Scientist: The target is a DUF2267 domain-containing protein from Actinomycetes, and the sequence may be one domain of it.
Target sequence: MDEREFYRTAAQRAGLSREEAADLSWATLQVLAARMSDGEARDLARALPDGLAEPVRAGRTRRQKRYGLIEVEQQVSERIGLTQQEVHEGIRAVLTTLRDIVPDQVFTEAMGQLPGEFRTLVEETA
Starting binder sequence: SREKAIERLEFLDKMLGLASGWFIEDIKKGDVEDAEESLENLKSSRESLVSYAEEVIERLKAEQ

Predicted structure:
Amino acid sequence: MDEREFYRTAAQRAGLSREEAADLSWATLQVLAARMSDGEARDLARALPDGLAEPVRAGRTRRQKRYGLIEVEQQVSERIGLTQQEVHEGIRAVLTTLRDIVPDQVFTEAMGQLPGEFRTLVEETA
Amino acid sequence: SREKAIERLEFLDKMLGLASGWFIEDIKKGDVEDAEESLENLKSSRESLVSYAEEVIERLKAEQ
């Protein structure tokens, strides 16, 4: 799956535009990367399309704060101009799409670094 | 802040370039359905960038 198909898939799952899905994808990947070890972030970036490795790298910056799901949703909502509900569904769509393309161990390790509410969000789609 | 506005502008500029590039690829392939989708995304990206740029200018004027 390339960057174009990633955004297209996430957009379809969230009921959003491809541009909105790209915004959400970048925000979500930055949050994930901010909580990973260097090794985990490298493994994630290698499993992603080239264009999606950049937000992983950007999330490694010291200027990123560690936030819970509600705080991430609020920040993304303000950035993109979507409702918190739309952002909530969008983050779920991005994480679900990420689960589809990365090795299971890479995804499990990434989710283990996040507050449990992120894992619960992905499990709600079951 | 001004740093956040620049980051947003740079992101919107990137999205515009991606939409344009995908449109060109779709034309090369002769894929009309994908090209129509890419064109719609290109229009949306253009509108988003310009609209946000106008907002940034209004914010700068308000600082004077």
């Amino acid at each position: 799956m390339d960057e174009r198909e990633f955004y297209r898939t996430a957009a379809q799952r969230a009921g959003l535009s491809r541009e909105e899905a790209a915004d959400l994808s970048w925000a979500t990947l930055q949050v994930l990367a901010a909580r990973m070890s260097d090794g985990e972030a490298r493994d994630l970036a290698r499993a992603l399309p080239d264009g999606l490795a950049e937000p992983v790298r950007a999330g490694r910056t010291r200027r990123q704060k560690r936030y819970g799901l509600i705080e991430v949703e609020q920040q993304v909502s303000e950035r993109i101009g979507l409702t918190q509900q739309e952002v909530h569904e969008g983050i779920r769509a991005v994480l679900t799409t990420l689960r589809d393309i990365v090795p299971d161990q890479v995804f499990t390790e990434a989710m283990g670094q996040l507050p449990g509410e992120f894992r619960t969000l992905v499990e709600e789609t079951a | 802040s001004r740093e956040k506005a620049i980051e947003r502008l740079e992101f919107l500029d990137k999205m515009l370039g991606l939409a344009s590039g995908w449109f060109i690829e779709d034309i090369k392939k002769g894929d009309v359905e994908d090209a129509e989708e890419s064109l719609e995304n290109l229009k949306s990206s253009r509108e988003s960038l310009v609209s946000y740029a106008e907002e940034v200018i209004e914010r700068l004027k308000a600082e004077q």
Everything here, structures and outcomes alike, is computed rather than measured, so real binding could turn out differently. Round 1 makes one change in the binder's first helix, R8Y. How does it do?

Colleague: It ranks lower than the starting design, which stays the best design so far. The binder's R8 forms a salt bridge with the target's D23, though it also sits near the like charge of the target's R79. Tyrosine is uncharged, so losing the D23 pairing may be what costs it. The model doesn't settle on how the variant sits, so its new contacts can't be read.

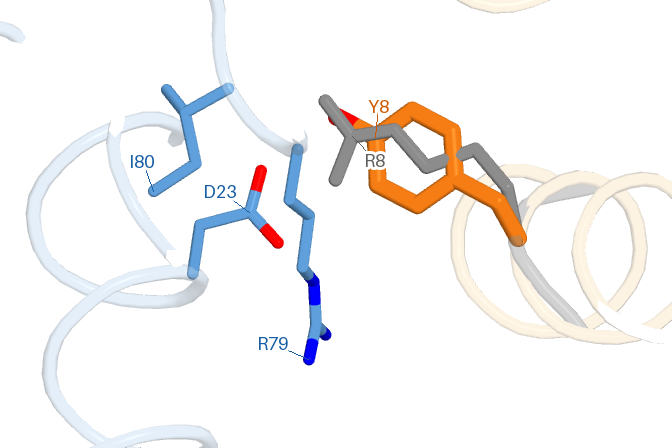
Close-up of R8Y near the target's D23, R79 and I80, with the old side chain gray, the new one orange and the target's residues blue; the variant is laid onto the earlier pose. Only one of the repeated predictions is pictured each time, with dashes for its possible hydrogen bonds; the text goes by what most predictions agree on, which may be fewer bonds.

Scientist: Round 2 joins two first-helix changes, L12A/D26S. What happens?

Colleague: Predicted affinity falls, and the starting design is kept. L12 has only slight contact with the target's E19, while D26 makes a salt bridge with the target's R4. Serine has no charge to offer R4, which may matter. Still, the changes came together and the variant's placement is uncertain, so neither can be blamed alone.

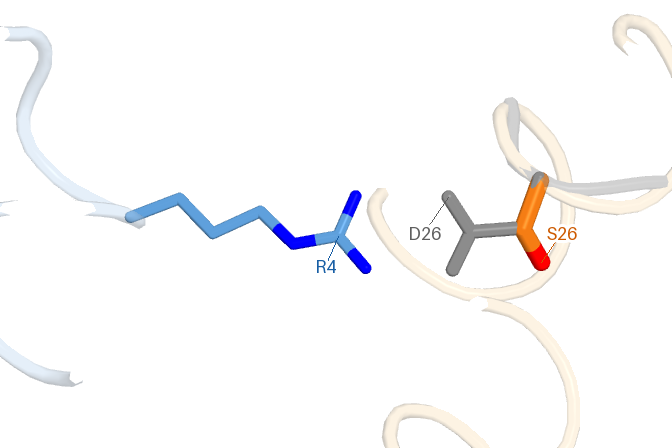
Close-up of the D26S part of round 2 beside the target's R4, with the variant laid onto the earlier pose.

Scientist: Round 3 is A19K, also in the first helix.

Colleague: This one is predicted to strengthen binding, and it becomes the best design so far. A19 has no lasting contact with the target. K19 lies against the target's E19 and forms salt bridges with E19 and D23, so a positive charge facing two acids is the likely reason. Nearby, the binder's K4 picks up a salt bridge with the target's E78, while R8 gives up its pairing with D23 and moves out of R79's range.

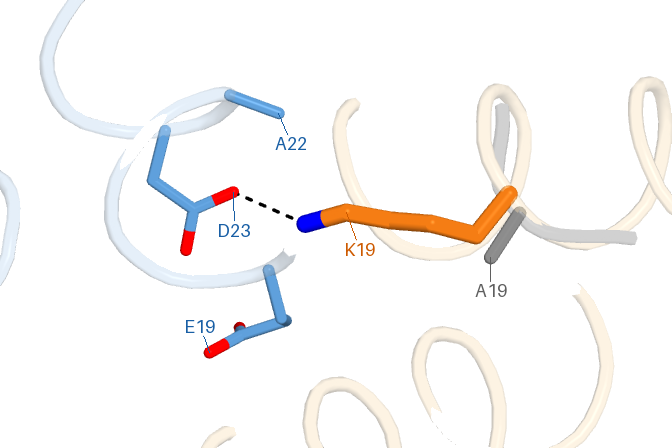
Close-up of A19K near the target's E19, A22 and D23, with the old binder laid onto the new pose.

Scientist: On that design, round 4 tries R8T/W22Q, both in helix 1.

Colleague: Predicted affinity drops a long way, so the A19K design carries on. Before the changes, R8 rests on the target's R79, and W22 covers the target's R4 and Y7 while hydrogen bonding to E3. Glutamine lacks tryptophan's broad aromatic surface, a plausible part of the loss. With two changes at once and no reliable pose, the shares can't be separated.

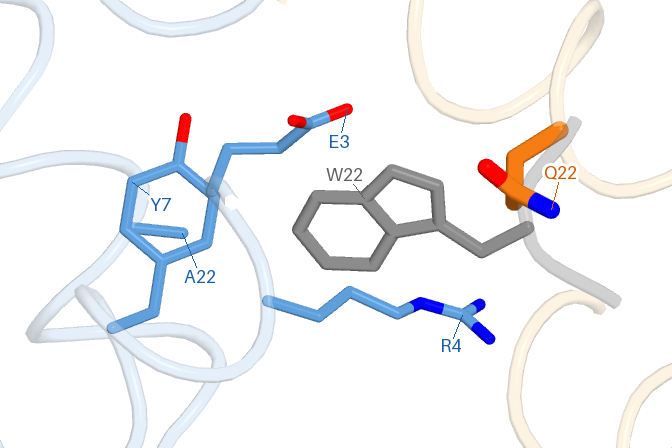
Close-up of the W22Q part of round 4 near the target's E3, R4, Y7 and A22.

Scientist: Round 5 pairs one change in each helix, K19M/E37R.

Colleague: The pair ranks far lower and is dropped. K19 holds its salt bridges to the target's E19 and D23, and on the second helix E37 does the same with the target's R8 and R18. Methionine removes one charge and arginine reverses the other, which probably hurts, though the round can't say which change matters more. The variant has no dependable pose to inspect.

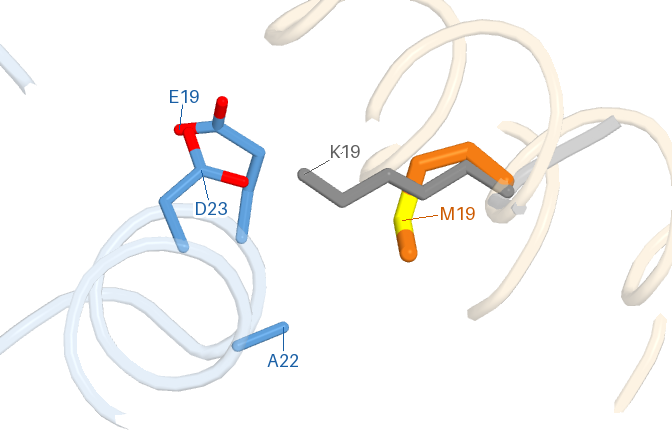
Close-up of the K19M part of round 5 near the target's E19, A22 and D23, with the variant laid onto the earlier pose.

Scientist: Round 6 puts two changes in the second helix, V32I/N41I.

Colleague: Predicted affinity rises by a large margin, giving a new best design so far. Position 32 has no lasting contact with the target before or after. N41 touches the target's E19; I41 touches both R18 and E19. A nonpolar side chain may pack better there, but the changes came together, so the credit stays shared. Elsewhere, L18 now reaches the target's W26, and E37 adds a salt bridge with R4.

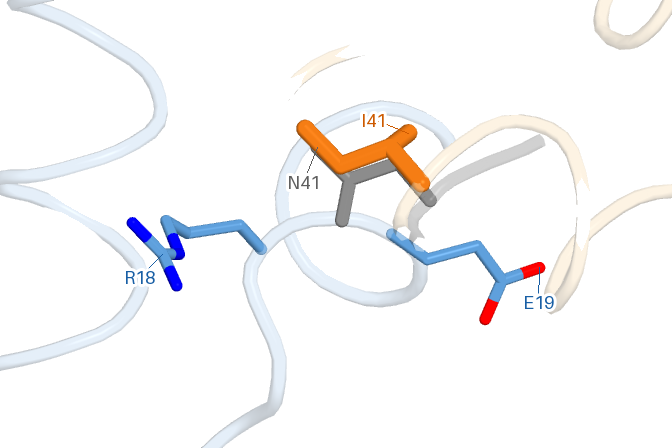
Close-up of the N41I part of round 6 with the target's R18 and E19.

Scientist: Round 7 changes position 19 alone, K19A.

Colleague: It is predicted to weaken binding severely, so K19 stays. The lysine's salt bridges with the target's E19 and D23 vanish, and alanine puts nothing lasting in their place. That fits the idea that this spot needs positive charge. The whole binder also shifts in the model: K4 loses its salt bridge with E78 and F11 its contacts with A27 and R79, while R8 regains its pairing with D23.

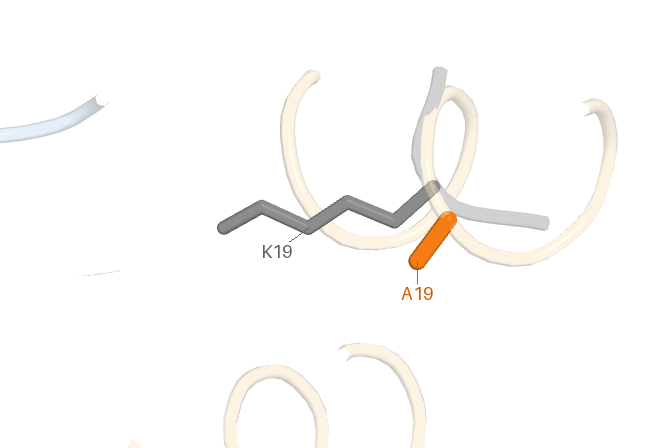
Close-up of K19A, with the old binder laid onto the new pose and no target residue close enough to be drawn.

Scientist: Round 8 is L12M, on helix 1.

Colleague: Predicted affinity is essentially unchanged, and the existing design is kept. L12 only grazes the target's D23, and M12 makes no lasting contact at all. Swapping one nonpolar side chain for another offers the acid nothing new, which may be why little moves. A hydrogen bond to the target's E19 passes from the binder's S48 to S45.

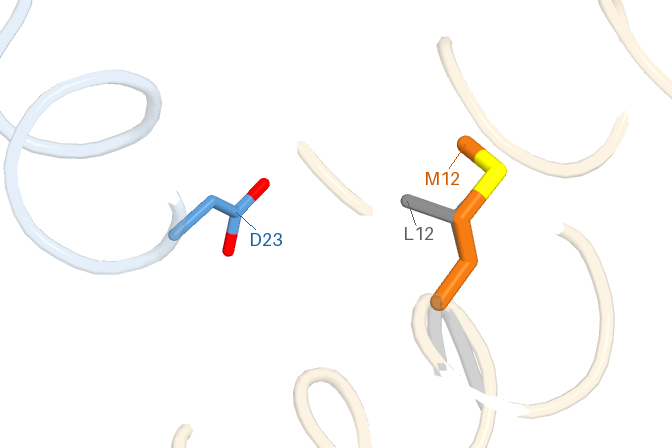
Close-up of L12M beside the target's D23.

Scientist: Round 9 changes the same position differently, L12K.

Colleague: Predicted affinity increases, and this becomes the best design so far. K12 makes a hydrogen bond to the backbone of the target's I80, something neither leucine nor methionine can do with its side chain; that is the probable benefit. R8 also gains a hydrogen bond to the backbone of E78. On helix 2, S45 settles against the target's E19 as S48 loses its hydrogen bond there.

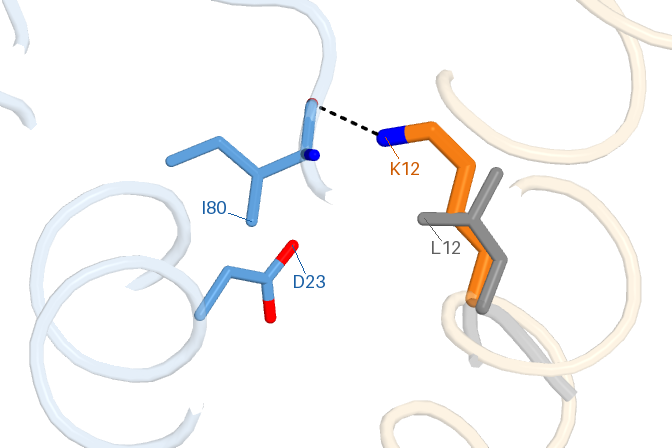
Close-up of L12K near the target's D23 and I80.

Scientist: Round 10 is K19R/S38L, one change per helix.

Colleague: It ranks far lower, and the L12K design remains in place. The contacts at the changed positions don't explain this. R19 keeps the salt bridges with the target's E19 and D23 and even adds a hydrogen bond to E19's backbone, while position 38 has only slight contact with R4 either way. The visible losses are elsewhere: K12's hydrogen bond to I80, M15's contact with A22 and W22's with R4.

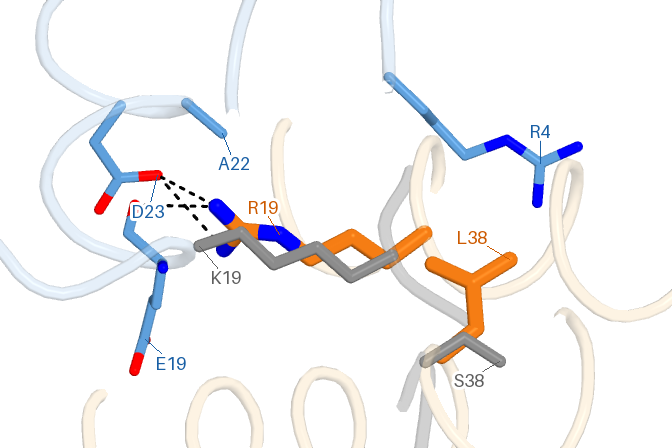
Close-up of K19R and S38L near the target's R4, E19, A22 and D23.

Scientist: Round 11 is K14F, in helix 1.

Colleague: The two designs rank about level, so K14 is retained. K14 lies against the target's W26, and so does F14. An aromatic side chain can plausibly cover that tryptophan as well as lysine's long chain does, but the prediction shows no advantage.

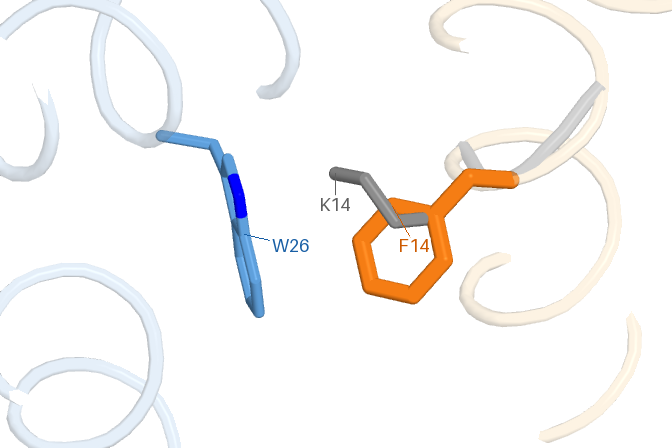
Close-up of K14F against the target's W26.

Scientist: Round 12 joins two helix 2 changes, D34T/I41P.

Colleague: Predicted affinity is lower, and neither change is kept. Position 34 only skims the target's R4 before and after. I41 touches R18 and E19, whereas P41 keeps only E19. Proline generally fits poorly inside a helix, which may contribute, though D34T came along with it. K12's hydrogen bond to I80, L18's contact with W26 and K19's salt bridge with E19 also go; E25 gains one with R4.

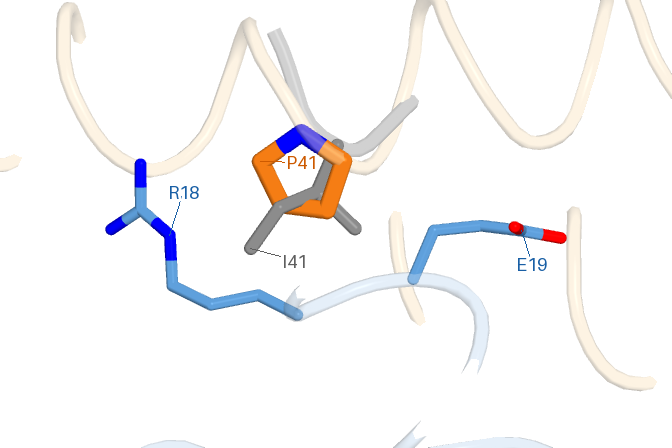
Close-up of the I41P part of round 12 with the target's R18 and E19.

Scientist: Round 13 returns to position 8 with R8M alone.

Colleague: Binding is predicted to be much weaker, so the arginine stays. R8 hydrogen bonds to the backbone of the target's E78. M8 rests on R79 and G81 instead, and its nonpolar side chain can't replace that bond, a likely part of the cost. F11 also loses its contact with A27, and K12 its hydrogen bond to I80.

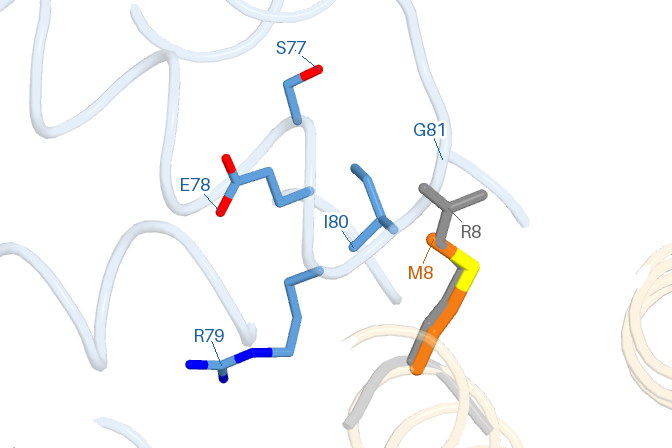
Close-up of R8M near the target's S77, E78, R79, I80 and G81.

Scientist: Round 14 is L18F, in helix 1.

Colleague: No real change in predicted affinity, and L18 is kept. Both side chains lie against the target's W26, and the larger phenylalanine also reaches E54. K12 gains a salt bridge with D23 as well. Why these extra contacts bring no gain isn't clear from the model.

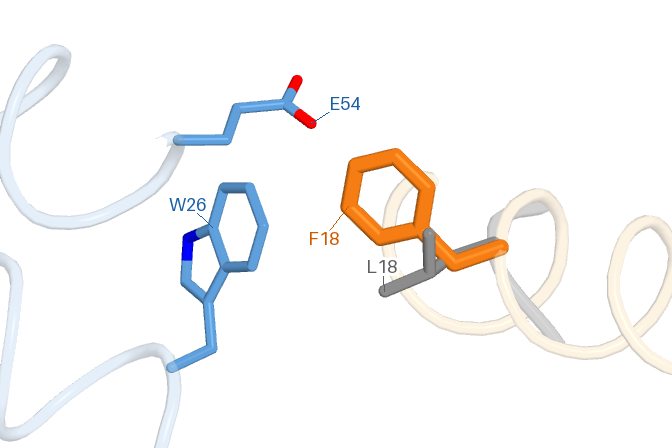
Close-up of L18F near the target's W26 and E54.

Scientist: Round 15 is I6V/L18K, both in helix 1.

Colleague: This pair also comes out roughly even, and the best design so far stands. Position 6 has no lasting contact with the target in either form. K18 still touches W26 and adds a salt bridge with the target's E3, while W22 now touches E3 too. The contacts don't show why the added charge pairing fails to help.

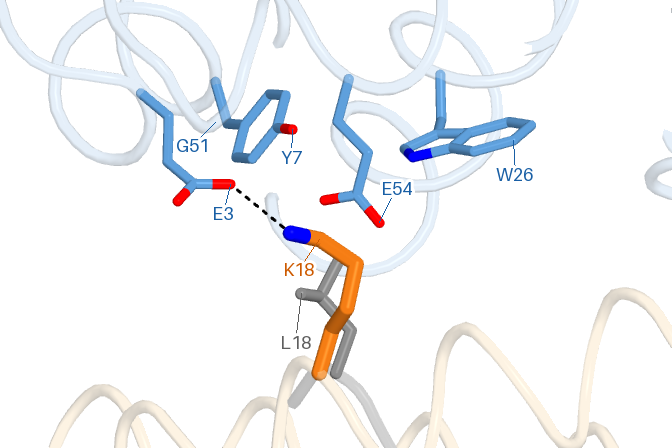
Close-up of the L18K part of round 15 near the target's E3, Y7, W26, G51 and E54.

Scientist: Round 16 is F11E, in the same helix.

Colleague: Predicted affinity falls sharply, and F11 is kept. The phenylalanine lies against the target's D23, W26, A27, R79 and I80; E11 keeps only R79. Trading a large aromatic side chain for a charged one probably gives up most of that nonpolar cover. K12's hydrogen bond to I80 and S45's contact with E19 disappear too.

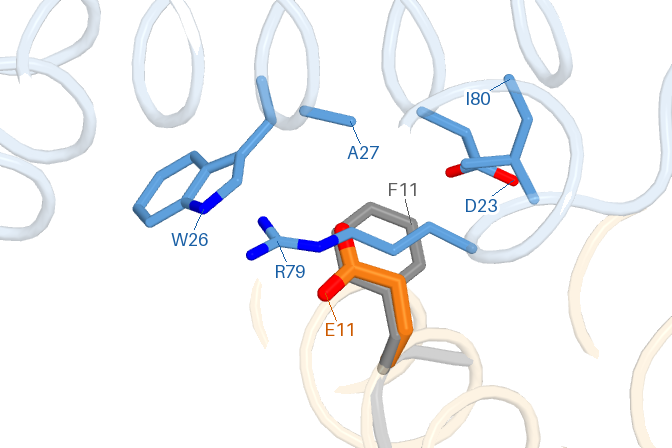
Close-up of F11E near the target's D23, W26, A27, R79 and I80.

Scientist: Which design ends up best overall?

Colleague: The one from round 9. It carries A19K, V32I, N41I and L12K, and it ranks far higher than the starting design, with a confidently predicted interface.
Final binder sequence: SREKAIERLEFKDKMLGLKSGWFIEDIKKGDIEDAEESLEILKSSRESLVSYAEEVIERLKAEQ

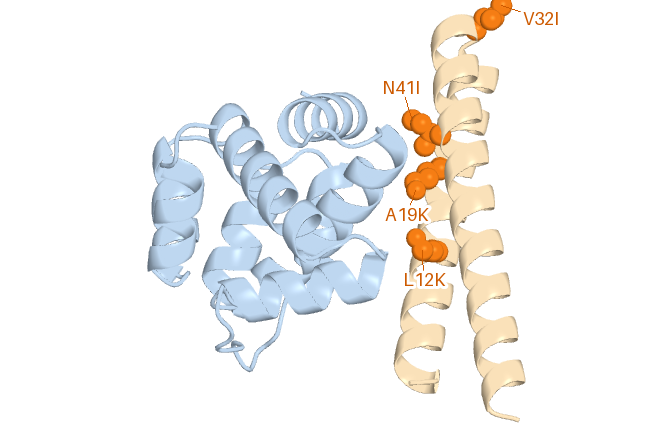
The whole final complex, with the target pale blue, the binder pale orange and the side chains that differ from the start shown as orange spheres.

Scientist: So what does this target want from a binder?

Colleague: The predictions favor a first helix that combines an aromatic core with well-placed positive charge. F11 covers the target's W26, A27 and I80, and putting an acid there is strongly disfavored. W22 covers R4 and Y7; its loss was tested only alongside R8T, so its own weight is uncertain.

Position 19 favors lysine, facing the target's E19 and D23. Alanine alone does much worse, and methionine and arginine also fare badly, though each came with another change. The arginine result warns that charge may not be enough. Position 8 favors arginine: tyrosine and methionine each rank lower alone. Position 12 favors lysine, which reaches I80's backbone, over leucine or methionine.

On the second helix, E37 faces the target's arginines R4, R8 and R18, so an acid makes sense and a positive charge looks risky, though E37R was tried only with K19M. Isoleucine at 41 looks favorable and proline doesn't, again with doubt, because both were tested in pairs.

Positions 14 and 18 are more forgiving: different side chains there still touch W26 and rank about the same. So the things to avoid are stripping charge from position 8 or 19 and breaking up the aromatic cover at 11. An added contact is no guarantee of a better prediction, as both changes at position 18 show.